# Reading the interface of a minibinder for a DUF6265 protein

The target is a DUF6265 domain-containing protein from Sphingomonadaceae.

Target sequence: MRLIMIAALLLPSQLAAQDVRSLGDAASPPATLDQVAWLAGSWRGTGLGGESHESWLPPVHGQMAGIFHQGSDSQLQFYEILQMVERDGSLVLRLKHFNGDLSGWEDNGAESALEFPLVAIENDTAYFSGLTYERIGDDQLLVHLRLRSNGETRIETFDFTRID

Starting minibinder: EKKLKLLVIFKLSKKSKIVYALFADDEGKLYLFDFSPDDDGVIYANDDDEEVKEIVEYGKKEVKKYFS

Backbone model:
């Protein structure tokens, strides 16, 4: 499979300045919510060519709950409800999408959520498969998101500032 | 710069694992992307592929729900 061969060739580049990573066939490393508890609070910034807000509650009962709001040209585009969950000794980011009237994009049930399992936590950066939370000091957060088109990859970066 | 601006993010159905994003450049040319948490077998096609064209047309209809 071409992707398997590419993944093997990407090992050296995974170590250098890579904004987004993939878990592949590996198991997620051991981790707990304490290692990402700094996400708690509210963040305002830009991404996807528009305005973004993301807020997280502190860890409670094995997870953190979050909400994401995306808008452009003074109009709502969508919401996400997110959770950071301890699972099998590691972490997984899970989310579902909603319209402004709270109608959902995914079916009911746990299996319909999008999942981003943990790849690594290095210093103040948490790499989930396809999505990275990069902490810069106490008040700045970069979120790097992988997009794919026609066999090519594009990285969209949200640039957030803490507002609380 | 004034390269790509998000028009709409959408799914073709509630059961689909694939979330698409439709962007436009300054000239109104459209670009289709998907979000992928991993390499789960999403098929990538050329801009000329009929499947891609159909997804883009679907996305254009979805734009009406989010912009006035």
């Amino acid at each position: 499979m071409r992707l398997i061969m590419i993944a093997a060739l990407l090992l050296p580049s995974q170590l250098a300045a890579q904004d987004v990573r993939s878990l592949g066939d590996a198991a997620s490393p051991p981790a707990t919510l304490d290692q990402v508890a700094w996400l708690a609070g509210s963040w305002r910034g830009t991404g996807l060519g528009g305005e973004s807000h993301e807020s997280w509650l502190p860890p409670v009962h094995g997870q953190m709950a979050g909400i994401f709001h995306q808008g452009s040209d003074s109009q709502l585009q969508f919401y996400e409800i997110l959770q950071m969950v301890e699972r099998d000794g590691s972490l997984v980011l899970r989310l579902k999408h909603f319209n402004g009237d709270l109608s959902g994009w995914e079916d009911n049930g746990a299996e319909s959520a999008l999942e981003f399992p943990l790849v690594a936590i290095e210093n103040d950066t948490a790499y989930f498969s396809g999505l990275t939370y990069e902490r810069i000091g106490d008040d700045q957060l970069l979120v790097h998101l992988r997009l794919r088109s026609n066999g090519e990859t594009r990285i969209e970066t949200f640039d957030f500032t803490r507002i609380d | 710069e004034k390269k790509l601006k998000l028009l709409v993010i959408f799914k073709l159905s509630k059961k689909s694992k694939i979330v698409y994003a439709l962007f436009a450049d300054d000239e109104g040319k459209l670009y289709l992307f998907d979000f992928s948490p991993d390499d789960d077998g999403v098929i990538y096609a050329n801009d000329d592929d009929e499947e891609v064209k159909e997804i883009v047309e679907y996305g254009k209809k979805e734009v009406k729900k989010y912009f006035s």

Every structure and binding effect described here is a computational prediction rather than a measurement.

## The binder's sheet and its surroundings

The first mutant is Phe35Trp, in the binder's third strand, where phenylalanine rests against target Leu145 and Leu147. Introduced into this binder, it is predicted to be neutral. Tryptophan also reaches target Leu95 and Phe116, so there appears to be room for a larger ring but no reward. The starting design remains the parent sequence, the best so far, against which each mutant is compared.

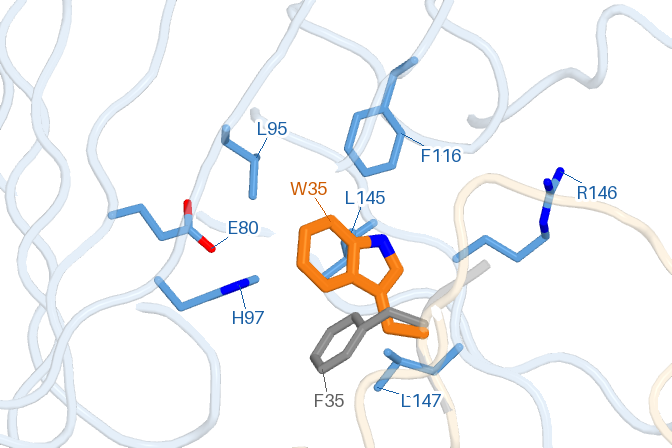
Phe35Trp, with the old side chain gray, the new one orange, and target residues including Phe116, Leu145 and Leu147 blue. Here and below, any dashes link polar atoms that lie close in one sampled model; some don't hold up in repeat predictions, and the text doesn't count them.

Ser68Asp alters the binder's C-terminal residue, which has no lasting contact with the target. The binder is expected to bind as before, and aspartate finds no partner either.

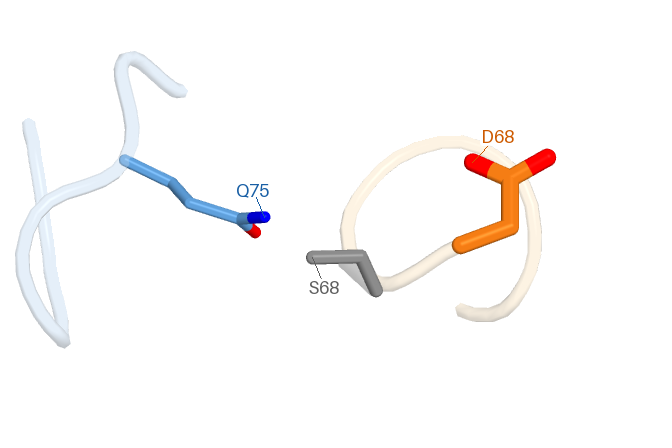
Ser68Asp with target Gln75.

In Pro37His/Asn46Ser, the original proline lies against target Phe116 and makes backbone hydrogen bonds to target Ser129 and Arg146, while the asparagine grazes target Asn150. This variant is modelled as an equally effective binder. Only the Phe116 contact survives, suggesting that the others are dispensable or offset by a new hydrogen bond from binder Lys5 to target Ser72.

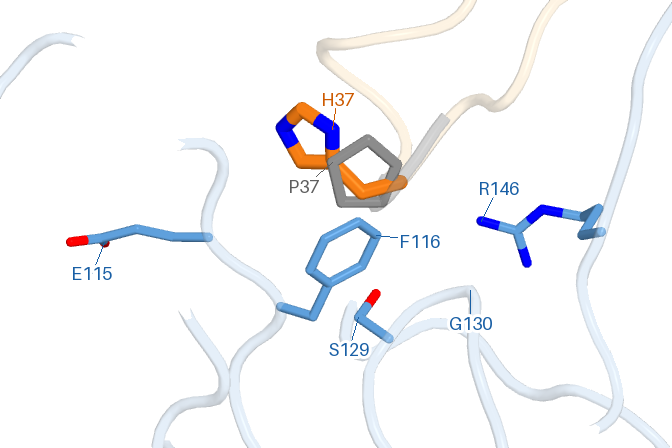
Pro37His with target Phe116, Ser129 and Arg146.

Leu7Lys/Leu32Ala replaces one leucine that brushes target Gln77 and another with a backbone hydrogen bond to target Ser149. The predicted effect on binding is neutral. Both contacts persist, so neither seems to need leucine, although binder Ser36 and Pro37 lose backbone hydrogen bonds.

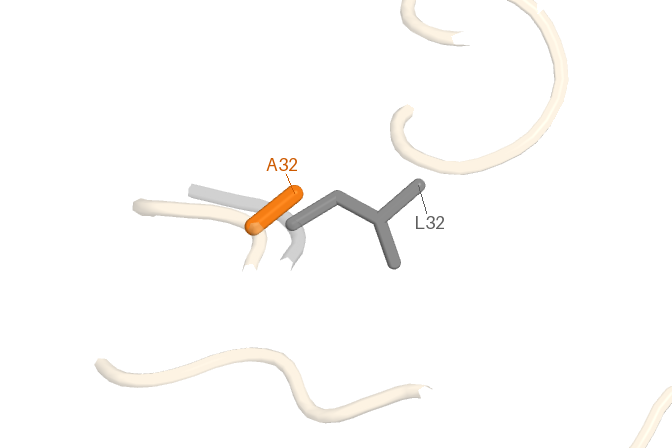
Leu32Ala, with no target residue near enough to draw.

Phe23Met changes a second-strand ring that touches target Leu48, Leu147 and Glu156. The binder is now predicted to bind more readily, and this mutant becomes the parent sequence. Methionine keeps only Leu48, but binder Glu1 and Lys2 gain a salt bridge and a backbone hydrogen bond, respectively, to target Arg154, and binder Lys5 bonds to target Ser72. A slimmer, flexible side chain may let the binder's N-terminus settle closer.

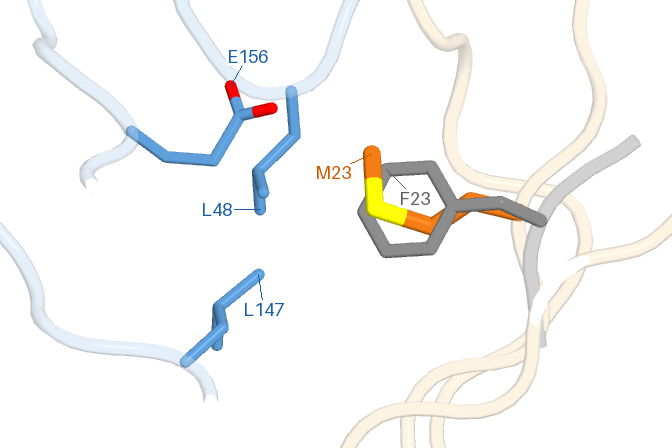
Phe23Met with target Leu48, Leu147 and Glu156.

Val19Asn, on the same strand, replaces a valine in light contact with target His97 and Leu114. As a variant of the parent sequence, it is a weaker binder in the prediction. Asparagine skims those residues and target Glu106, while binder Lys11, Lys17 and Phe35 lose packing against target Trp105, Ser112 and Leu145, respectively. Valine's hydrophobicity and preference for strands probably support the surrounding surface.

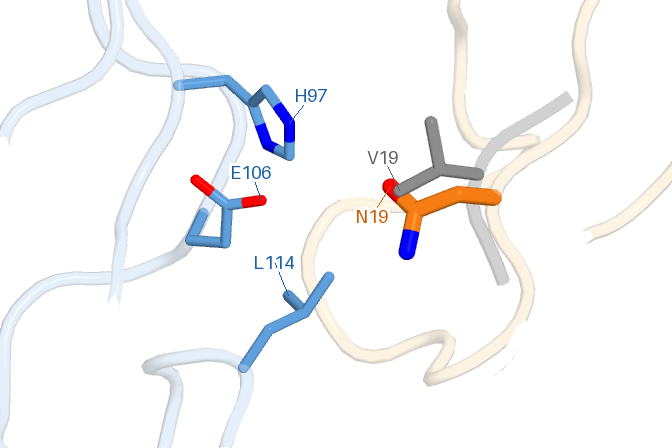
Val19Asn with target His97, Glu106 and Leu114.

## Around target Arg148 and the binder's first strand

In Asp34Glu/Val42Asp, the original aspartate pairs backbone to backbone with target Arg148, which the valine only grazes. Together the substitutions are computed to be neutral. Glu34 keeps the pairing and packs against the arginine, while binder Phe33 loses its packing there and Asp42 makes no stable contact. The gains and losses may cancel.

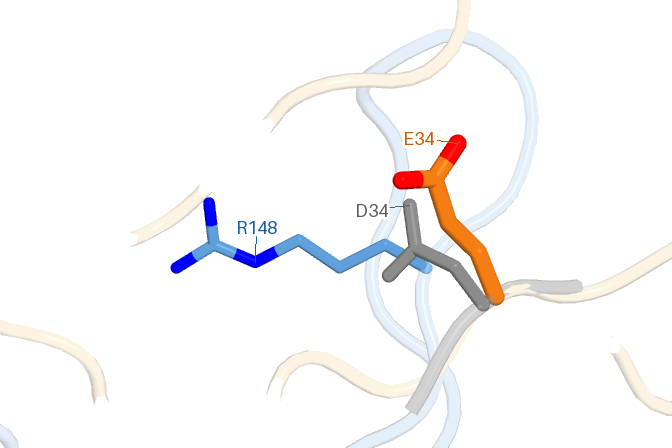
Asp34Glu with target Arg148.

Asp34Asn removes the charge from that same backbone-paired residue. The binder is predicted to bind as before. Its hydrogen bond to target Arg148 remains, which suggests that position 34 needs no negative charge despite the neighboring arginine.

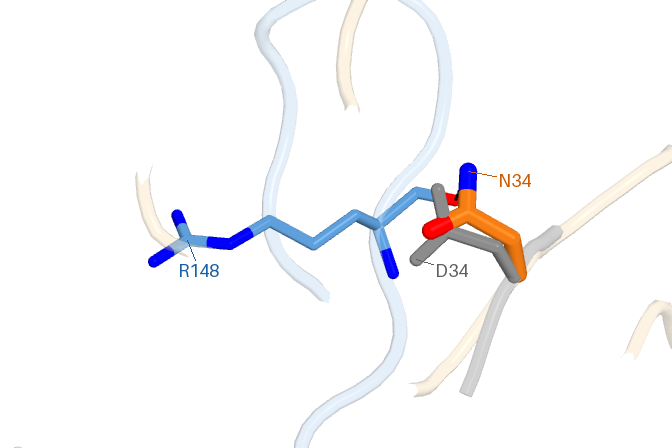
Asp34Asn with target Arg148.

Leu4Asp/Asp34Tyr changes that aspartate along with a leucine that leans on target Arg154. This variant is modelled as a weaker binder. Tyr34 keeps the backbone pairing and packs against target Arg148, but Asp4 disengages, the binder shifts, and its Glu1 and Lys2 release target Arg154. Losing the leucine's packing is a plausible cause, though the bulky tyrosine could contribute.

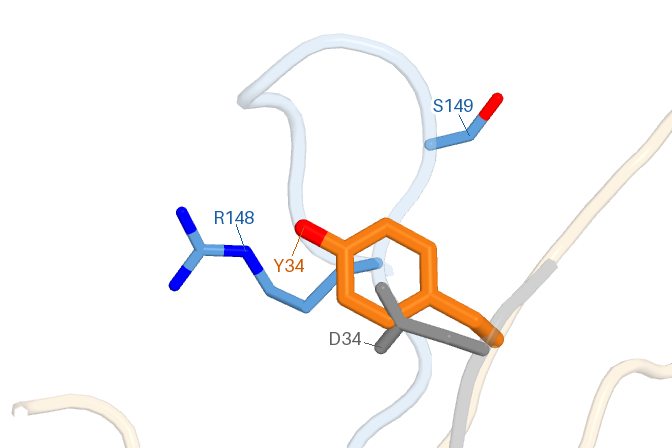
Asp34Tyr with target Arg148 and Ser149.

Asp38Glu lengthens a loop residue that has a backbone hydrogen bond to target Arg148. In this binder, the change is predicted to be neutral. Glutamate loses that bond and merely brushes target Arg146, so the bond probably contributes little.

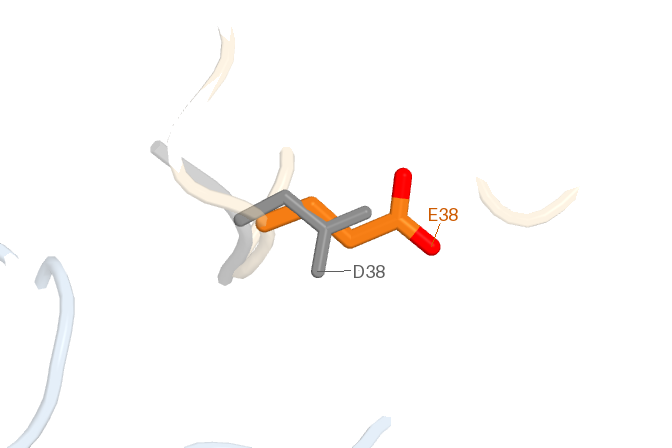
Asp38Glu, with no target residue close enough to show.

Leu7Gln revisits the leucine at the fringe of target Gln77. Expected binding is about unchanged. Glutamine makes the same faint contact, and, as with lysine earlier, a polar side chain seems acceptable here.

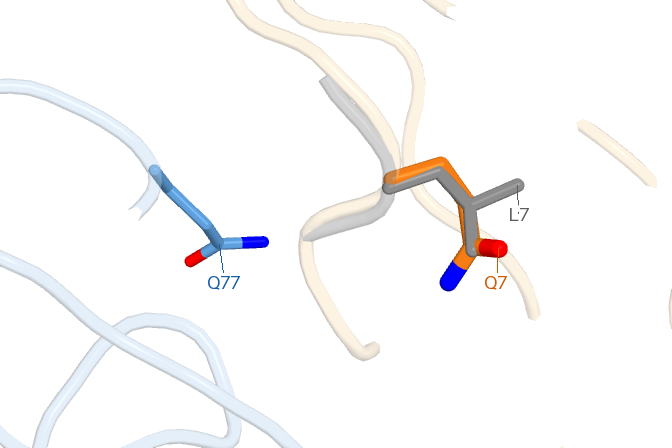
Leu7Gln with target Gln77.

In Leu6Asp/Lys15Ala, the original leucine both packs against and makes backbone hydrogen bonds with target Leu48 and Gln77, whereas the lysine scarcely reaches target Asp107. The mutant is predicted to be a far weaker binder than the parent sequence. It cannot be placed reliably on the target, so its contacts are unknown. Putting a charge in the closely packed site of Leu6 is the likelier cause, but neither substitution is tested alone.

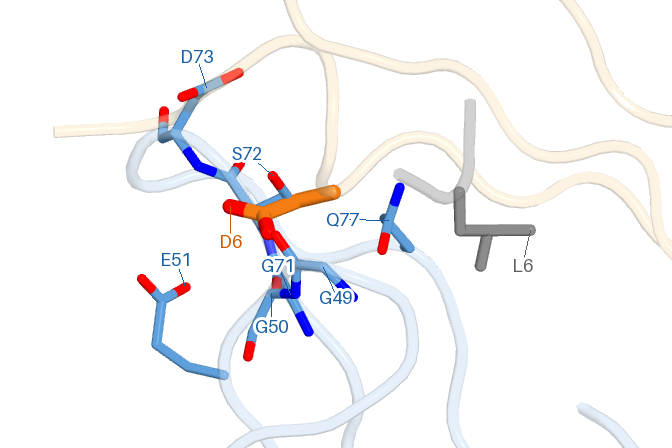
Leu6Asp, overlaid on the parent sequence's pose, with target Gly49, Asp73 and Gln77.

Leu4Ile/Ala45Leu replaces the leucine against target Arg154 and an alanine that grazes target Asn150. The pair is computed to be neutral for binding. Ile4 preserves the packing, Leu45 has no stable contact, and binder Glu1 loses its salt bridge. A similar hydrophobic side chain apparently serves at position 4.

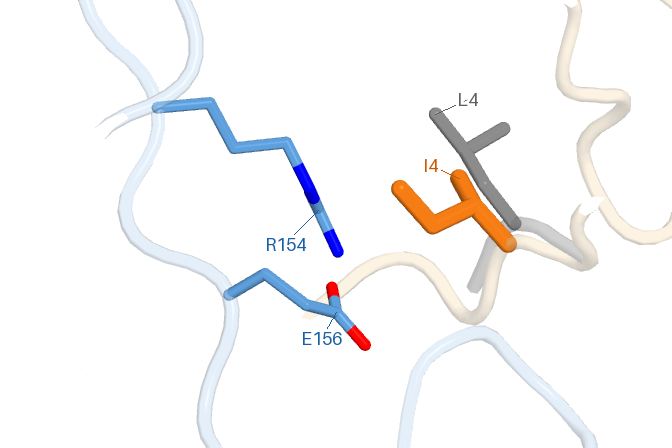
Leu4Ile with target Arg154 and Glu156.

In Lys5Leu/Pro37Val, the original lysine touches target Gly49, hydrogen bonds to Ser72 and forms a salt bridge with Asp73. The proline lies along target Leu114, Glu115 and Phe116, with a backbone bond to Ser129. The binder is now expected to bind less readily. Leu5 retains only Gly49, while Val37 keeps Phe116 and gains a backbone bond to target Arg146. Since histidine is tolerated at position 37 in an earlier mutant, the lysine's lost polar contacts are a reasonable suspect, though valine may also matter.

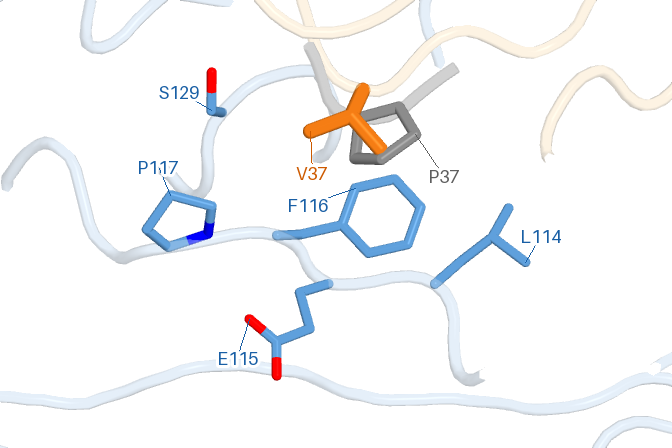
Pro37Val with target Leu114, Glu115, Phe116 and Ser129.

Asp34Thr/Tyr44Pro changes the residue paired with target Arg148 and a loop tyrosine that has no stable contact in the parent sequence. This variant is a stronger binder in the prediction and becomes the new parent sequence. Thr34 adds a hydrogen bond to the arginine's backbone, Pro44 brushes target Asn150, and binder Leu4 pairs with the backbone of target Gly49. Threonine suits strands and proline may stiffen the loop, but their contributions cannot be separated.

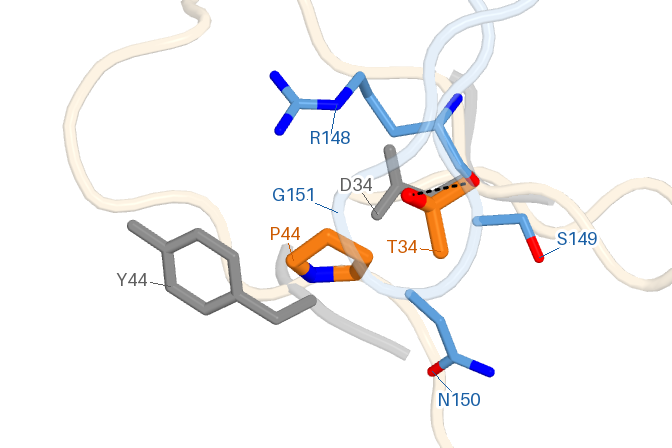
Asp34Thr/Tyr44Pro with target Arg148, Ser149 and Asn150.

## Around target Arg154 and Trp105

Leu4Gln/Leu7His replaces the leucine now touching target Gly49 and Arg154, and the one beside target Gln77. Introduced together, they are a large predicted setback for binding. No dependable bound arrangement emerges. Position 7 accepts other polar residues, so lost hydrophobic packing at position 4 seems likelier, although histidine is untested alone.

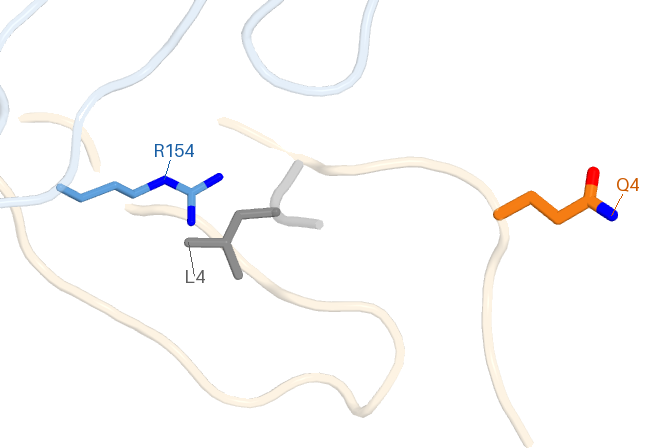
Leu4Gln, overlaid on the parent sequence's pose, with target Arg154.

In Ile9Leu/Glu62Leu, the original isoleucine sits against target Phe78 and Trp105, and the glutamate, in the binder's helix, has no lasting target contact. The binder is now predicted to bind more readily, and both substitutions enter the parent sequence. Leu9 meets the same rings and Leu62 stays out of contact. Binder Phe67 gains packing on target Gln77, while binder Leu4 loses its backbone pairing. A better fit to the rings or a steadier helix could be responsible; the contacts do not settle which.

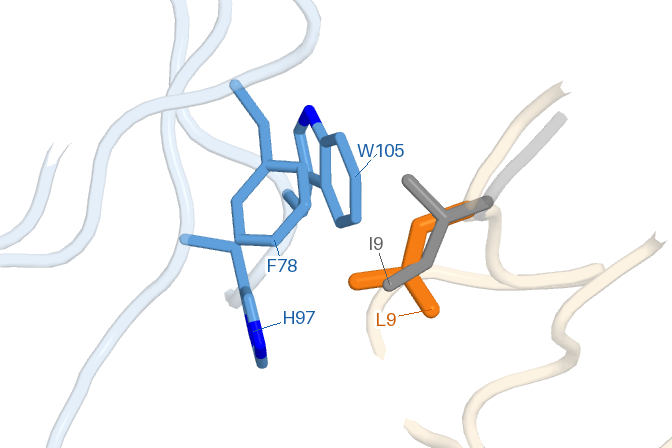
Ile9Leu with target Phe78, His97 and Trp105.

Lys2Leu alters a residue with a backbone hydrogen bond to target Arg154. It is modelled as an equally effective binder. The bond persists, presumably because it does not depend on the lysine side chain.

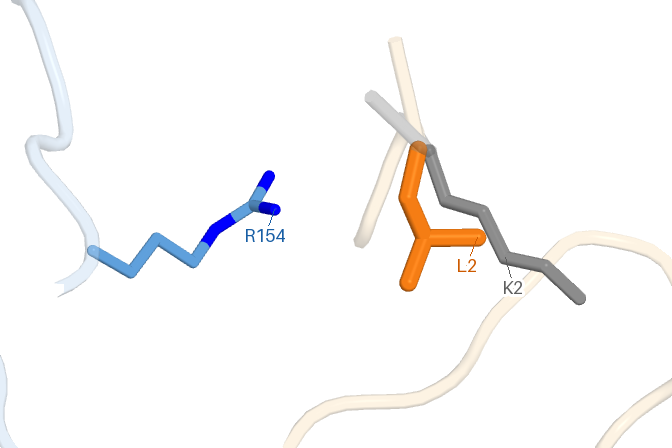
Lys2Leu with target Arg154.

Lys11Met/Asn46Asp replaces a lysine that rests on target Trp105 and forms a salt bridge with Glu106, plus the asparagine grazing target Asn150. The pair is a predicted setback for binding. Met11 touches both of the lysine's partners but cannot form the bridge, binder Lys14 loses its packing on them, and Asp46 has no stable contact. The missing positive charge probably matters, though the aspartate may share responsibility.

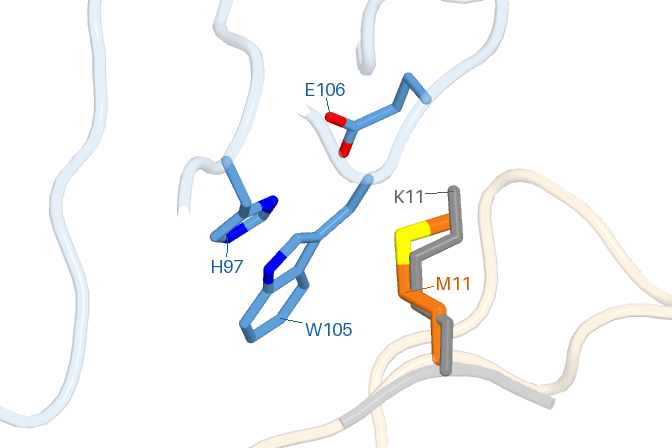
Lys11Met with target His97, Trp105 and Glu106.

## The whole interface

The best design carries Ile9Leu/Phe23Met/Asp34Thr/Tyr44Pro/Glu62Leu. It is predicted to bind far better than the starting design, with a confidently modelled interface.

Final sequence: EKKLKLLVLFKLSKKSKIVYALMADDEGKLYLFTFSPDDDGVIPANDDDEEVKEIVEYGKKLVKKYFS

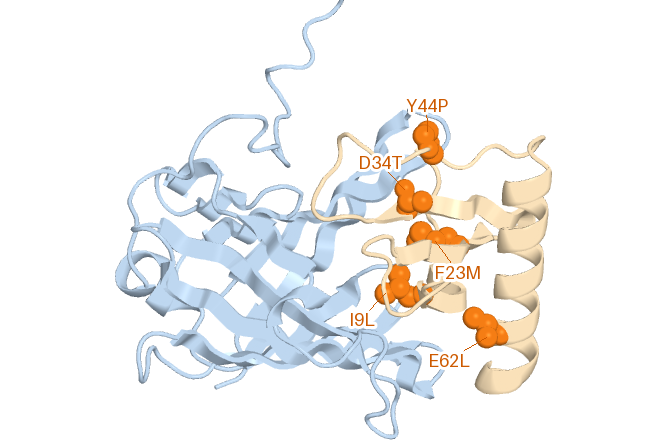
The final complex, with the target pale blue, the binder pale orange, and side chains that differ from the start as orange spheres.

The predictions favor hydrophobic side chains in and beside the binder's sheet: leucine or isoleucine at 4 against target Arg154, leucine at 6 and methionine at 23 against target Leu48, and leucine at 9 against target Phe78 and Trp105, with valine at 19 in support. Aromatic residues at binder positions 33 and 35 cover target Leu147, flanking a backbone pairing between position 34 and target Arg148. Threonine is favored at 34 in combination with Pro44, as Leu9 is with Leu62; only Met23 shows a predicted gain on its own.

Around this surface, the predictions favor keeping binder Lys5 and Lys11 opposite target Asp73 and Glu106, while binder positions 2, 32, 38 and 68 tolerate the substitutions tried. They argue against asparagine at 19 and, on the less certain evidence of paired substitutions, against polar or acidic residues at 4, aspartate at 6, and uncharged replacements for those two lysines.